Engineer: The binder covers a mostly helical surface, with an adjoining loop, on a TfoX N-terminal domain-containing protein from Chloroflexota.

The target sequence is: MAYNQTLAERVHTILKDEGVVEKKMFGGVDYLLNGNMACGVHGENLIVRVGEERYEEILTHPLAKPFDLTGKPMTGWVEILPTGTSRDVDLAGWVRTGIAYARSLPSKK

The starting nanobody, numbered sequentially rather than by an antibody scheme, is: QLQLVESGGGLVQAGGSMRLSCAASRNIGDYFAGWHRQAPGKQRELVAKIYDGYIDYADSVKGRFTISRDNTKNTVYLQMNSLKVEDTAVYYCAALPENLFRGYWGQGTQVTVSS

The predicted pose of the binder on its target:
Amino acid sequence: MAYNQTLAERVHTILKDEGVVEKKMFGGVDYLLNGNMACGVHGENLIVRVGEERYEEILTHPLAKPFDLTGKPMTGWVEILPTGTSRDVDLAGWVRTGIAYARSLPSKK
Amino acid sequence: QLQLVESGGGLVQAGGSMRLSCAASRNIGDYFAGWHRQAPGKQRELVAKIYDGYIDYADSVKGRFTISRDNTKNTVYLQMNSLKVEDTAVYYCAALPENLFRGYWGQGTQVTVSS
């Protein structure tokens, strides 16, 4: 398995009424709102798009790390370690953070 | 509503020391707390963070800077030793609640390290 399916099911449950589209990719699953990625599950980690404005404050969180897809950190994207999503309240907080940012963006359809 | 006020900045010679304080208007024991800095022409960067015994530092300041907090005074500190000209920046205190609703920032305090 290329990603934690149990974690993805938990994320799906939080997002079921938000109008997101689930997109399965190699190594993960992404959740898009109006064509903009809000969050995803890749391997054992949650990826959250928080945007450039909130990026630095979010990195104050001990379990949030810069997300690095191409060998360099992507400003506005964080990777949440598994212990940061073990409790449902923590997972919901991250998922809703990503949704709030994605909702603020112009549609990409 | 949470307010954060930094103090302790100023001018210091290279090799010197300085201690910054961040006073919070309310108890922030349940908040993730940290210090960030922004040098002229650069993006703001994390310097140090602290939450419940977890402490981490940017590589550029490890061994020279120490973050601490005193929850009885609602204050977060940054002790800066062996200061370098490259440490010149505006230093900001940040606090992030556990629910992640929004982060809070101080207005910043200037630290200038002269050679």

How do they meet?

Analyst: Every structure and outcome here is computed, not measured. The binder's CDR1 and CDR2 loops gather around target T60, H61 and P62. CDR3 reaches target R54, E57, I58 and W94, while the framework meets target E56, E57 and T60. The starting design is our first baseline.

Engineer: Binder K49 hydrogen-bonds to the backbone of target L59 and H61 and rests against T60 and P62. Binder R102 grazes target R54 and E57. Does K49F+R102E give better predicted affinity?

Analyst: No, poorer predicted affinity, and no reliable pose emerges. Phenylalanine cannot donate lysine's hydrogen bonds, a plausible cost, though the charge reversal may also matter.

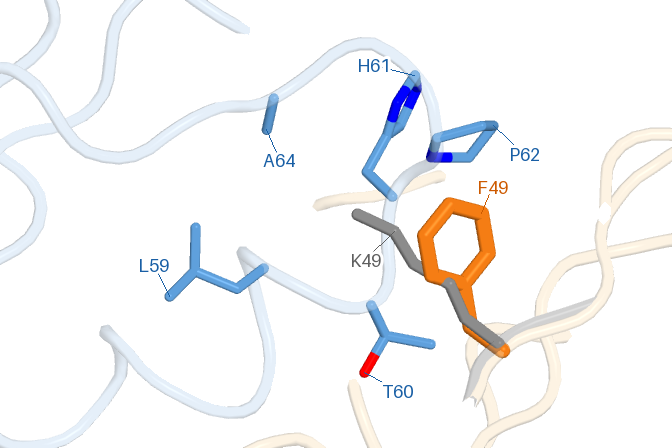
K49F is overlaid on the earlier pose, old side chain gray and new orange, with target L59, T60, H61 and P62 in blue. In every panel, a dashed line is a polar contact in that particular model; the text counts only contacts that most of the models share.

Engineer: Binder L96 lies against target I58, and binder R102 skims target R54 and E57. Should L96A+R102D be considered a downgrade?

Analyst: Yes, a predicted downgrade, with uncertain placement. Alanine may be too short to reach target I58, or aspartate may repel target E57.

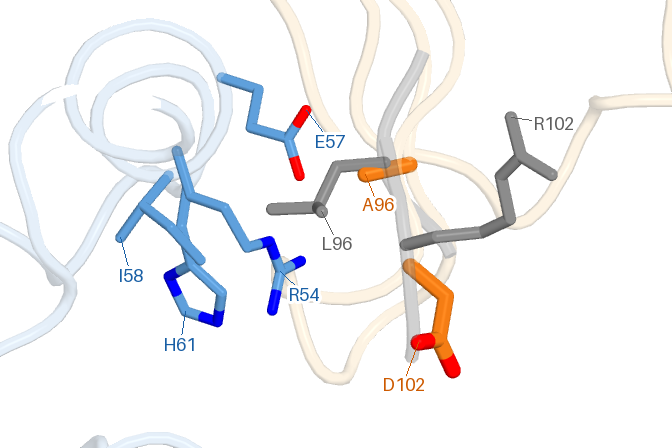
L96A+R102D is overlaid on the earlier pose beside target R54, E57 and I58.

Engineer: K49Q+Y51L+L100I changes that hydrogen-bonding lysine, binder Y51 on target P62, and binder L100, which touches target W94 and bonds through its backbone to target R54. Would it strengthen the modelled grip?

Analyst: No, the modelled grip weakens, and the pose is unresolved. Losing the charge or the aromatic ring near target P62 could be responsible.

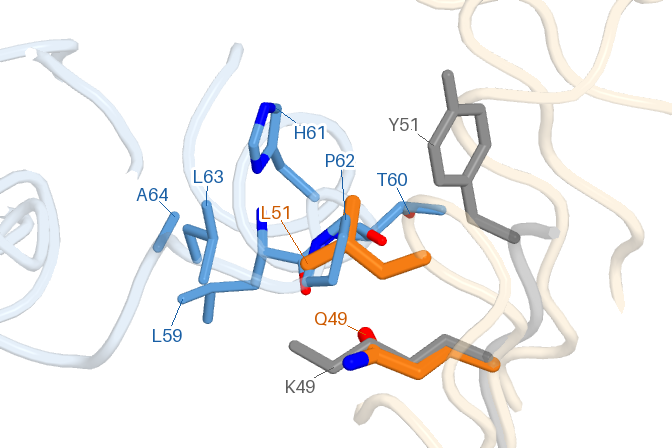
K49Q+Y51L is overlaid on the earlier pose along target L59 through A64.

Engineer: Binder F32 sits against target T60, H61 and P62, while binder A33 only brushes T60. Following F32T+A33L, how does the design compare?

Analyst: It is predicted to bind worse than the baseline, without a dependable pose. Threonine may cover that patch less well than a broad ring, but neither swap is isolated here.

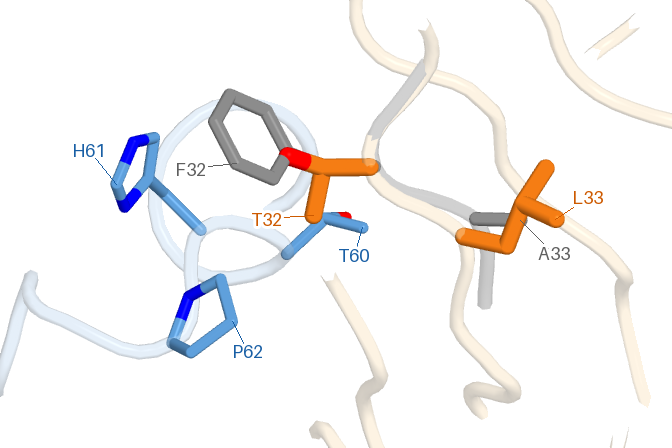
F32T+A33L is shown with target T60, H61 and P62.

Engineer: Binder K49 bonds to the target's backbone, and binder G103 uses its own backbone to bond to target E57. Does K49Y+G103Q improve predicted affinity?

Analyst: No, predicted affinity falls, and the new contacts are uncertain. Tyrosine may fit poorly in lysine's place, or glutamine may crowd the close approach that glycine allows.

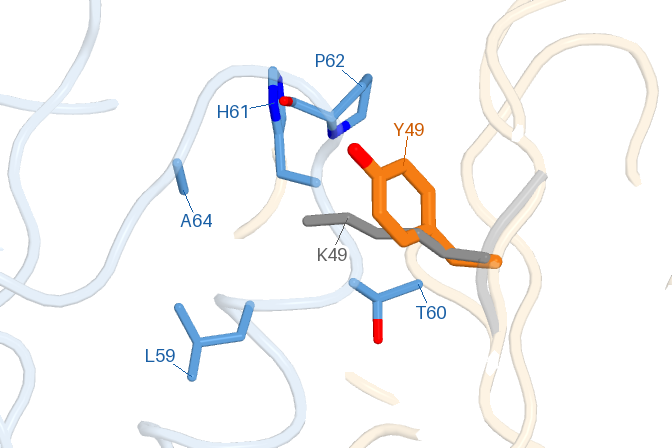
K49Y is overlaid on the earlier pose near target L59, T60, H61 and P62.

Engineer: Binder N99 has no steady target contact, and binder G103 has its bond to target E57. Is N99S+G103S a downgrade?

Analyst: Yes, a computed downgrade, with no settled pose. Even serine restricts the backbone more than glycine does, which might matter, although N99S could contribute.

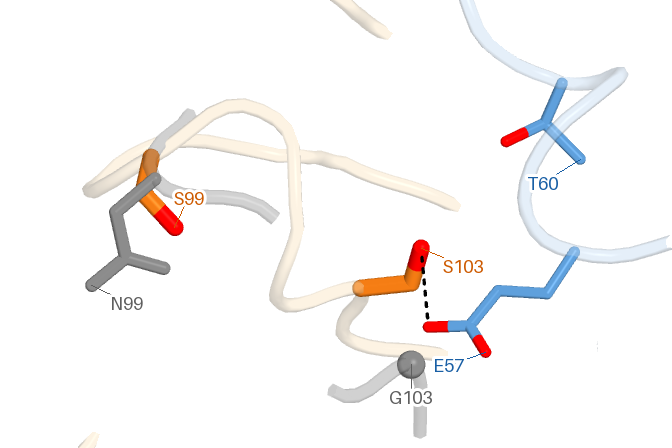
N99S+G103S is shown with target E57 and T60.

Engineer: F32E+A33G replaces the binder's ring on target T60, H61 and P62, and the alanine grazing T60. Would that tighten the expected grip?

Analyst: No, the expected grip loosens, and placement is unclear. Burying a charge is usually costly, and glycine may make CDR1 floppier. The starting design remains the baseline.

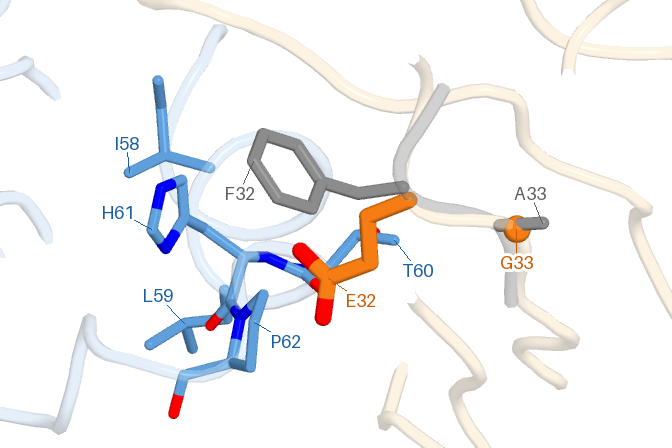
F32E+A33G is overlaid on the earlier pose along target I58 through P62.

Engineer: Binder L100 contacts target W94 and R54, while binder F101 only just reaches R54. Following L100I+F101R, how does binding compare?

Analyst: It is predicted to be far better, and this becomes the baseline. Binder I100 keeps leucine's contacts, and binder R101 lies against target R96 despite their like charges. Elsewhere, binder H36 gains a hydrogen bond to target E56, and binder L96 meets target H61. The interface may seat better overall, but neither swap can take sole credit.

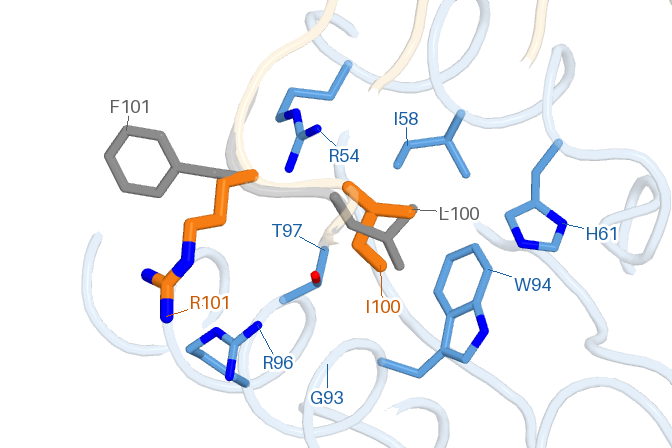
L100I+F101R is shown with target R54, W94 and R96.

Engineer: Binder F32 covers target T60 through P62, and binder I100 contacts target R54 and W94. Does F32Q+I100L give better predicted affinity than this baseline?

Analyst: No, far poorer predicted affinity, with no trustworthy pose. A polar amide may be a poor substitute for the ring, and restoring leucine may undo some of the gain.

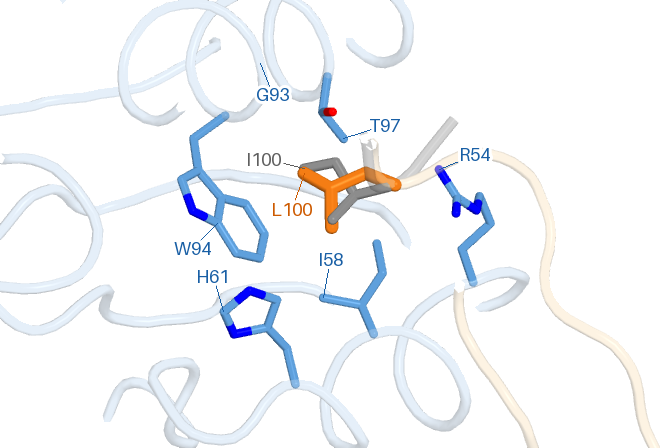
I100L is shown with target R54, I58 and W94.

Engineer: Binder F32 and Y51 both touch target P62, and binder R101 touches target R96. Should F32W+Y51F+R101L count as a downgrade?

Analyst: Yes, a large predicted downgrade, leaving the contacts undetermined. Keeping aromatic rings is apparently not enough. Tryptophan's bulk, the missing hydroxyl or the lost arginine could each be at fault.

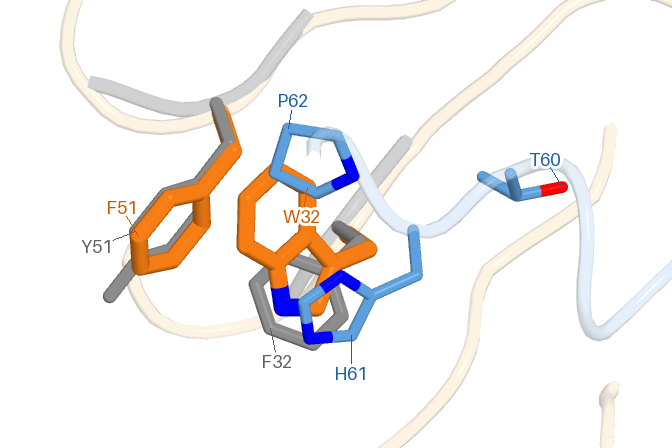
F32W+Y51F is overlaid on the earlier pose beside target T60, H61 and P62.

Engineer: Would F32K alone, replacing the binder's ring against target T60, H61 and P62, strengthen the modelled grip?

Analyst: No, it greatly weakens the modelled grip, and no clear pose remains. This single swap shows that the position matters in its own right. A flexible, charged chain probably cannot reproduce the flat, nonpolar face that suits proline and histidine rings.

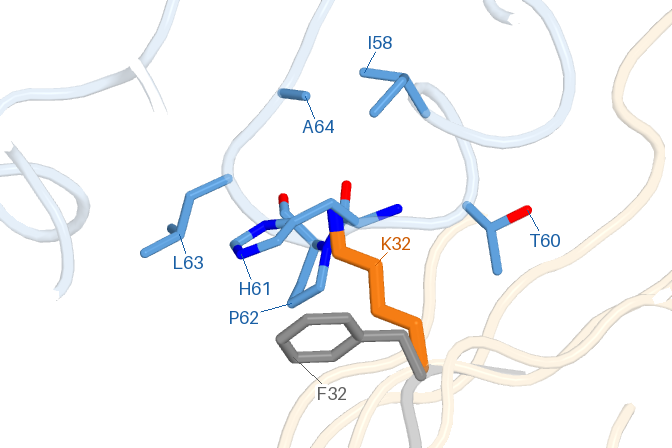
F32K is overlaid on the earlier pose near target T60, H61 and P62.

Engineer: Binder A33 makes only glancing contact with target T60. Following A33L alone, how does the design compare?

Analyst: It is predicted to bind better and becomes the baseline. Leucine still only grazes target T60, so the contacts do not explain the gain. The result suggests that F32T drove the earlier F32T+A33L loss, although the baseline differs.

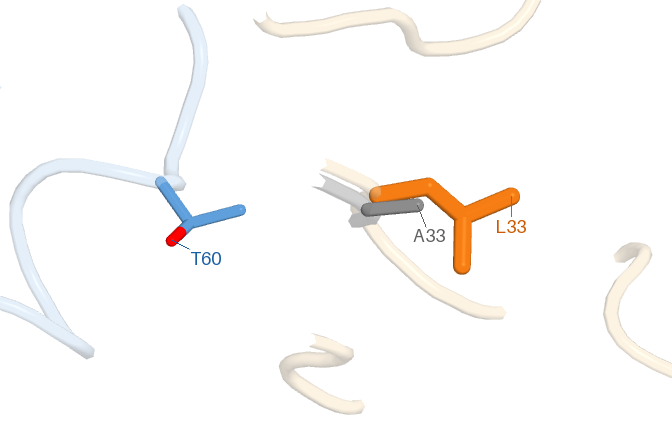
A33L is shown with target T60.

Engineer: In this baseline, binder N99 makes a backbone hydrogen bond to target R96. Does N99W give better predicted affinity?

Analyst: No, much poorer predicted affinity, with unreliable placement. Tryptophan has the same backbone atoms, so its bulk may instead clash or disturb the loop shape that presents them.

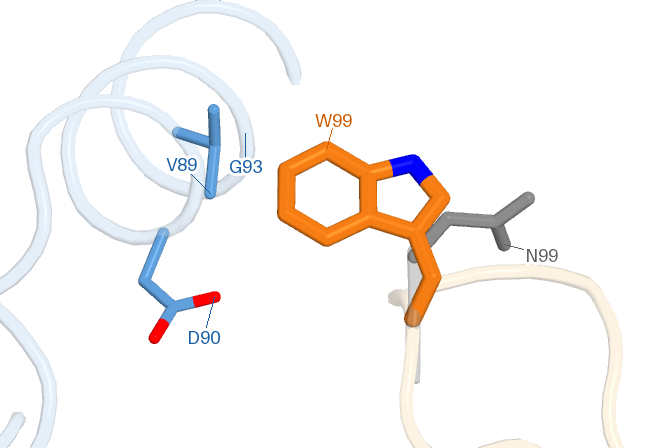
N99W is shown with target V89, D90 and G93.

Engineer: Binder Y54 rests on target P62 and bonds to its backbone. Binder I100 contacts target R54 and W94, and binder R102 brushes target R54 and E57. Is Y54V+I100K+R102N a downgrade?

Analyst: Yes, a steep computed downgrade, without a credible pose. Lysine would bring positive charge near target R54 and replace a nonpolar partner for W94, while valine may fall short of target P62. Their separate effects are unknown.

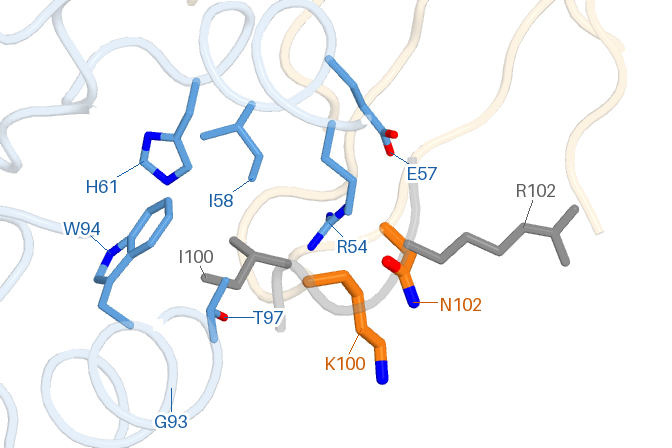
I100K+R102N is shown with target R54, E57 and W94.

Engineer: Binder D52 and G53 have no steady target contacts, while binder Y54 touches and bonds to target P62. Would D52K+G53D+Y54F strengthen the expected grip?

Analyst: Yes, expected binding strengthens, and all three swaps join the baseline. Binder F54 stays against target P62 without the hydrogen bond, and binder K52 and D53 still lack steady contacts. Binder L96 also eases away from target H61. The hydroxyl looks dispensable here, but these contacts leave the gain unexplained.

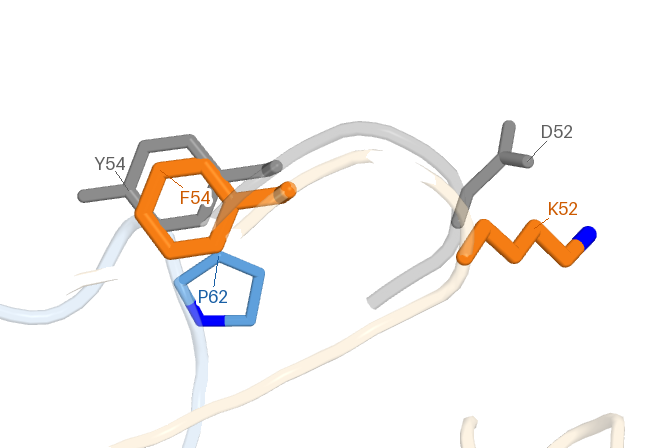
D52K+Y54F is shown with target P62.

Engineer: Binder D56 has no steady contact, binder L96 now only skims target R54, E57, I58 and H61, and binder G103 bonds to target E57. Following D56W+L96G+G103Y, how does binding compare?

Analyst: It is predicted to be far worse, with no firm pose, so the baseline stands. Removing leucine may leave CDR3 unsupported, and tyrosine may obstruct the approach to target E57. D56W could also contribute.

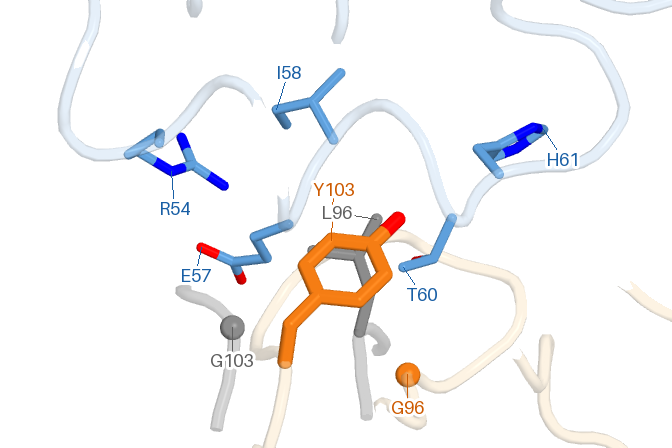
L96G+G103Y is shown with target R54, E57, I58 and H61.

Engineer: Which design ranks best overall?

Analyst: The one carrying A33L+D52K+G53D+Y54F+L100I+F101R. It has a confidently modelled interface and is predicted to bind far better than the start.

Its sequence is: QLQLVESGGGLVQAGGSMRLSCAASRNIGDYFLGWHRQAPGKQRELVAKIYKDFIDYADSVKGRFTISRDNTKNTVYLQMNSLKVEDTAVYYCAALPENIRRGYWGQGTQVTVSS

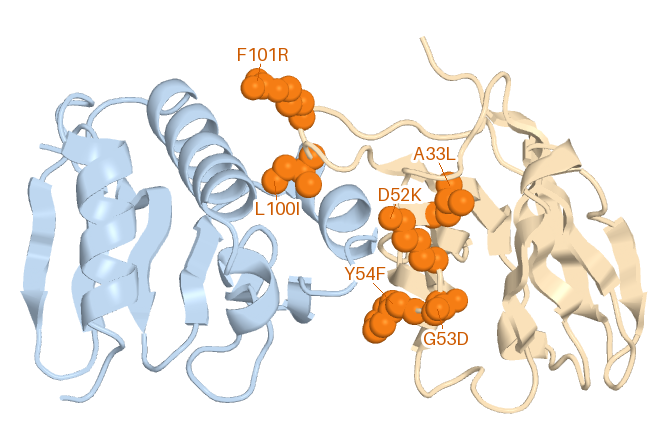
The whole final complex shows the target in pale blue and the binder in pale orange, with side chains that differ from the start as orange spheres.

Engineer: What does this target want from a binder?

Analyst: The predictions favor aromatic rings around target P62, supplied by binder F32, Y51 and F54, with the clearest evidence for F32. Beside them, binder K49 donates hydrogen bonds to the backbone of target L59, H61 and A64. Leucine is favored over alanine at binder position 33, while binder K52 and D53 are supported only together with F54.

In CDR3, they favor I100 and R101 as a pair. Both bond through their backbones to target R54, and the nonpolar isoleucine meets target W94. Binder G103 offers its backbone to target E57. In the framework, H36 bonds to target E56 and T60, binder L46 adds a backbone bond to E56, and binder W105 covers target E56 and E57.

The predictions argue most directly against lysine at binder position 32 and tryptophan at 99. Every design replacing binder F32 loses ground, as does every one replacing K49, Y51, L96, R102 or G103, though those five change only alongside other swaps. The favored approach keeps the rings around the target's proline, the lysine beside its backbone, and room for CDR3 to lie close.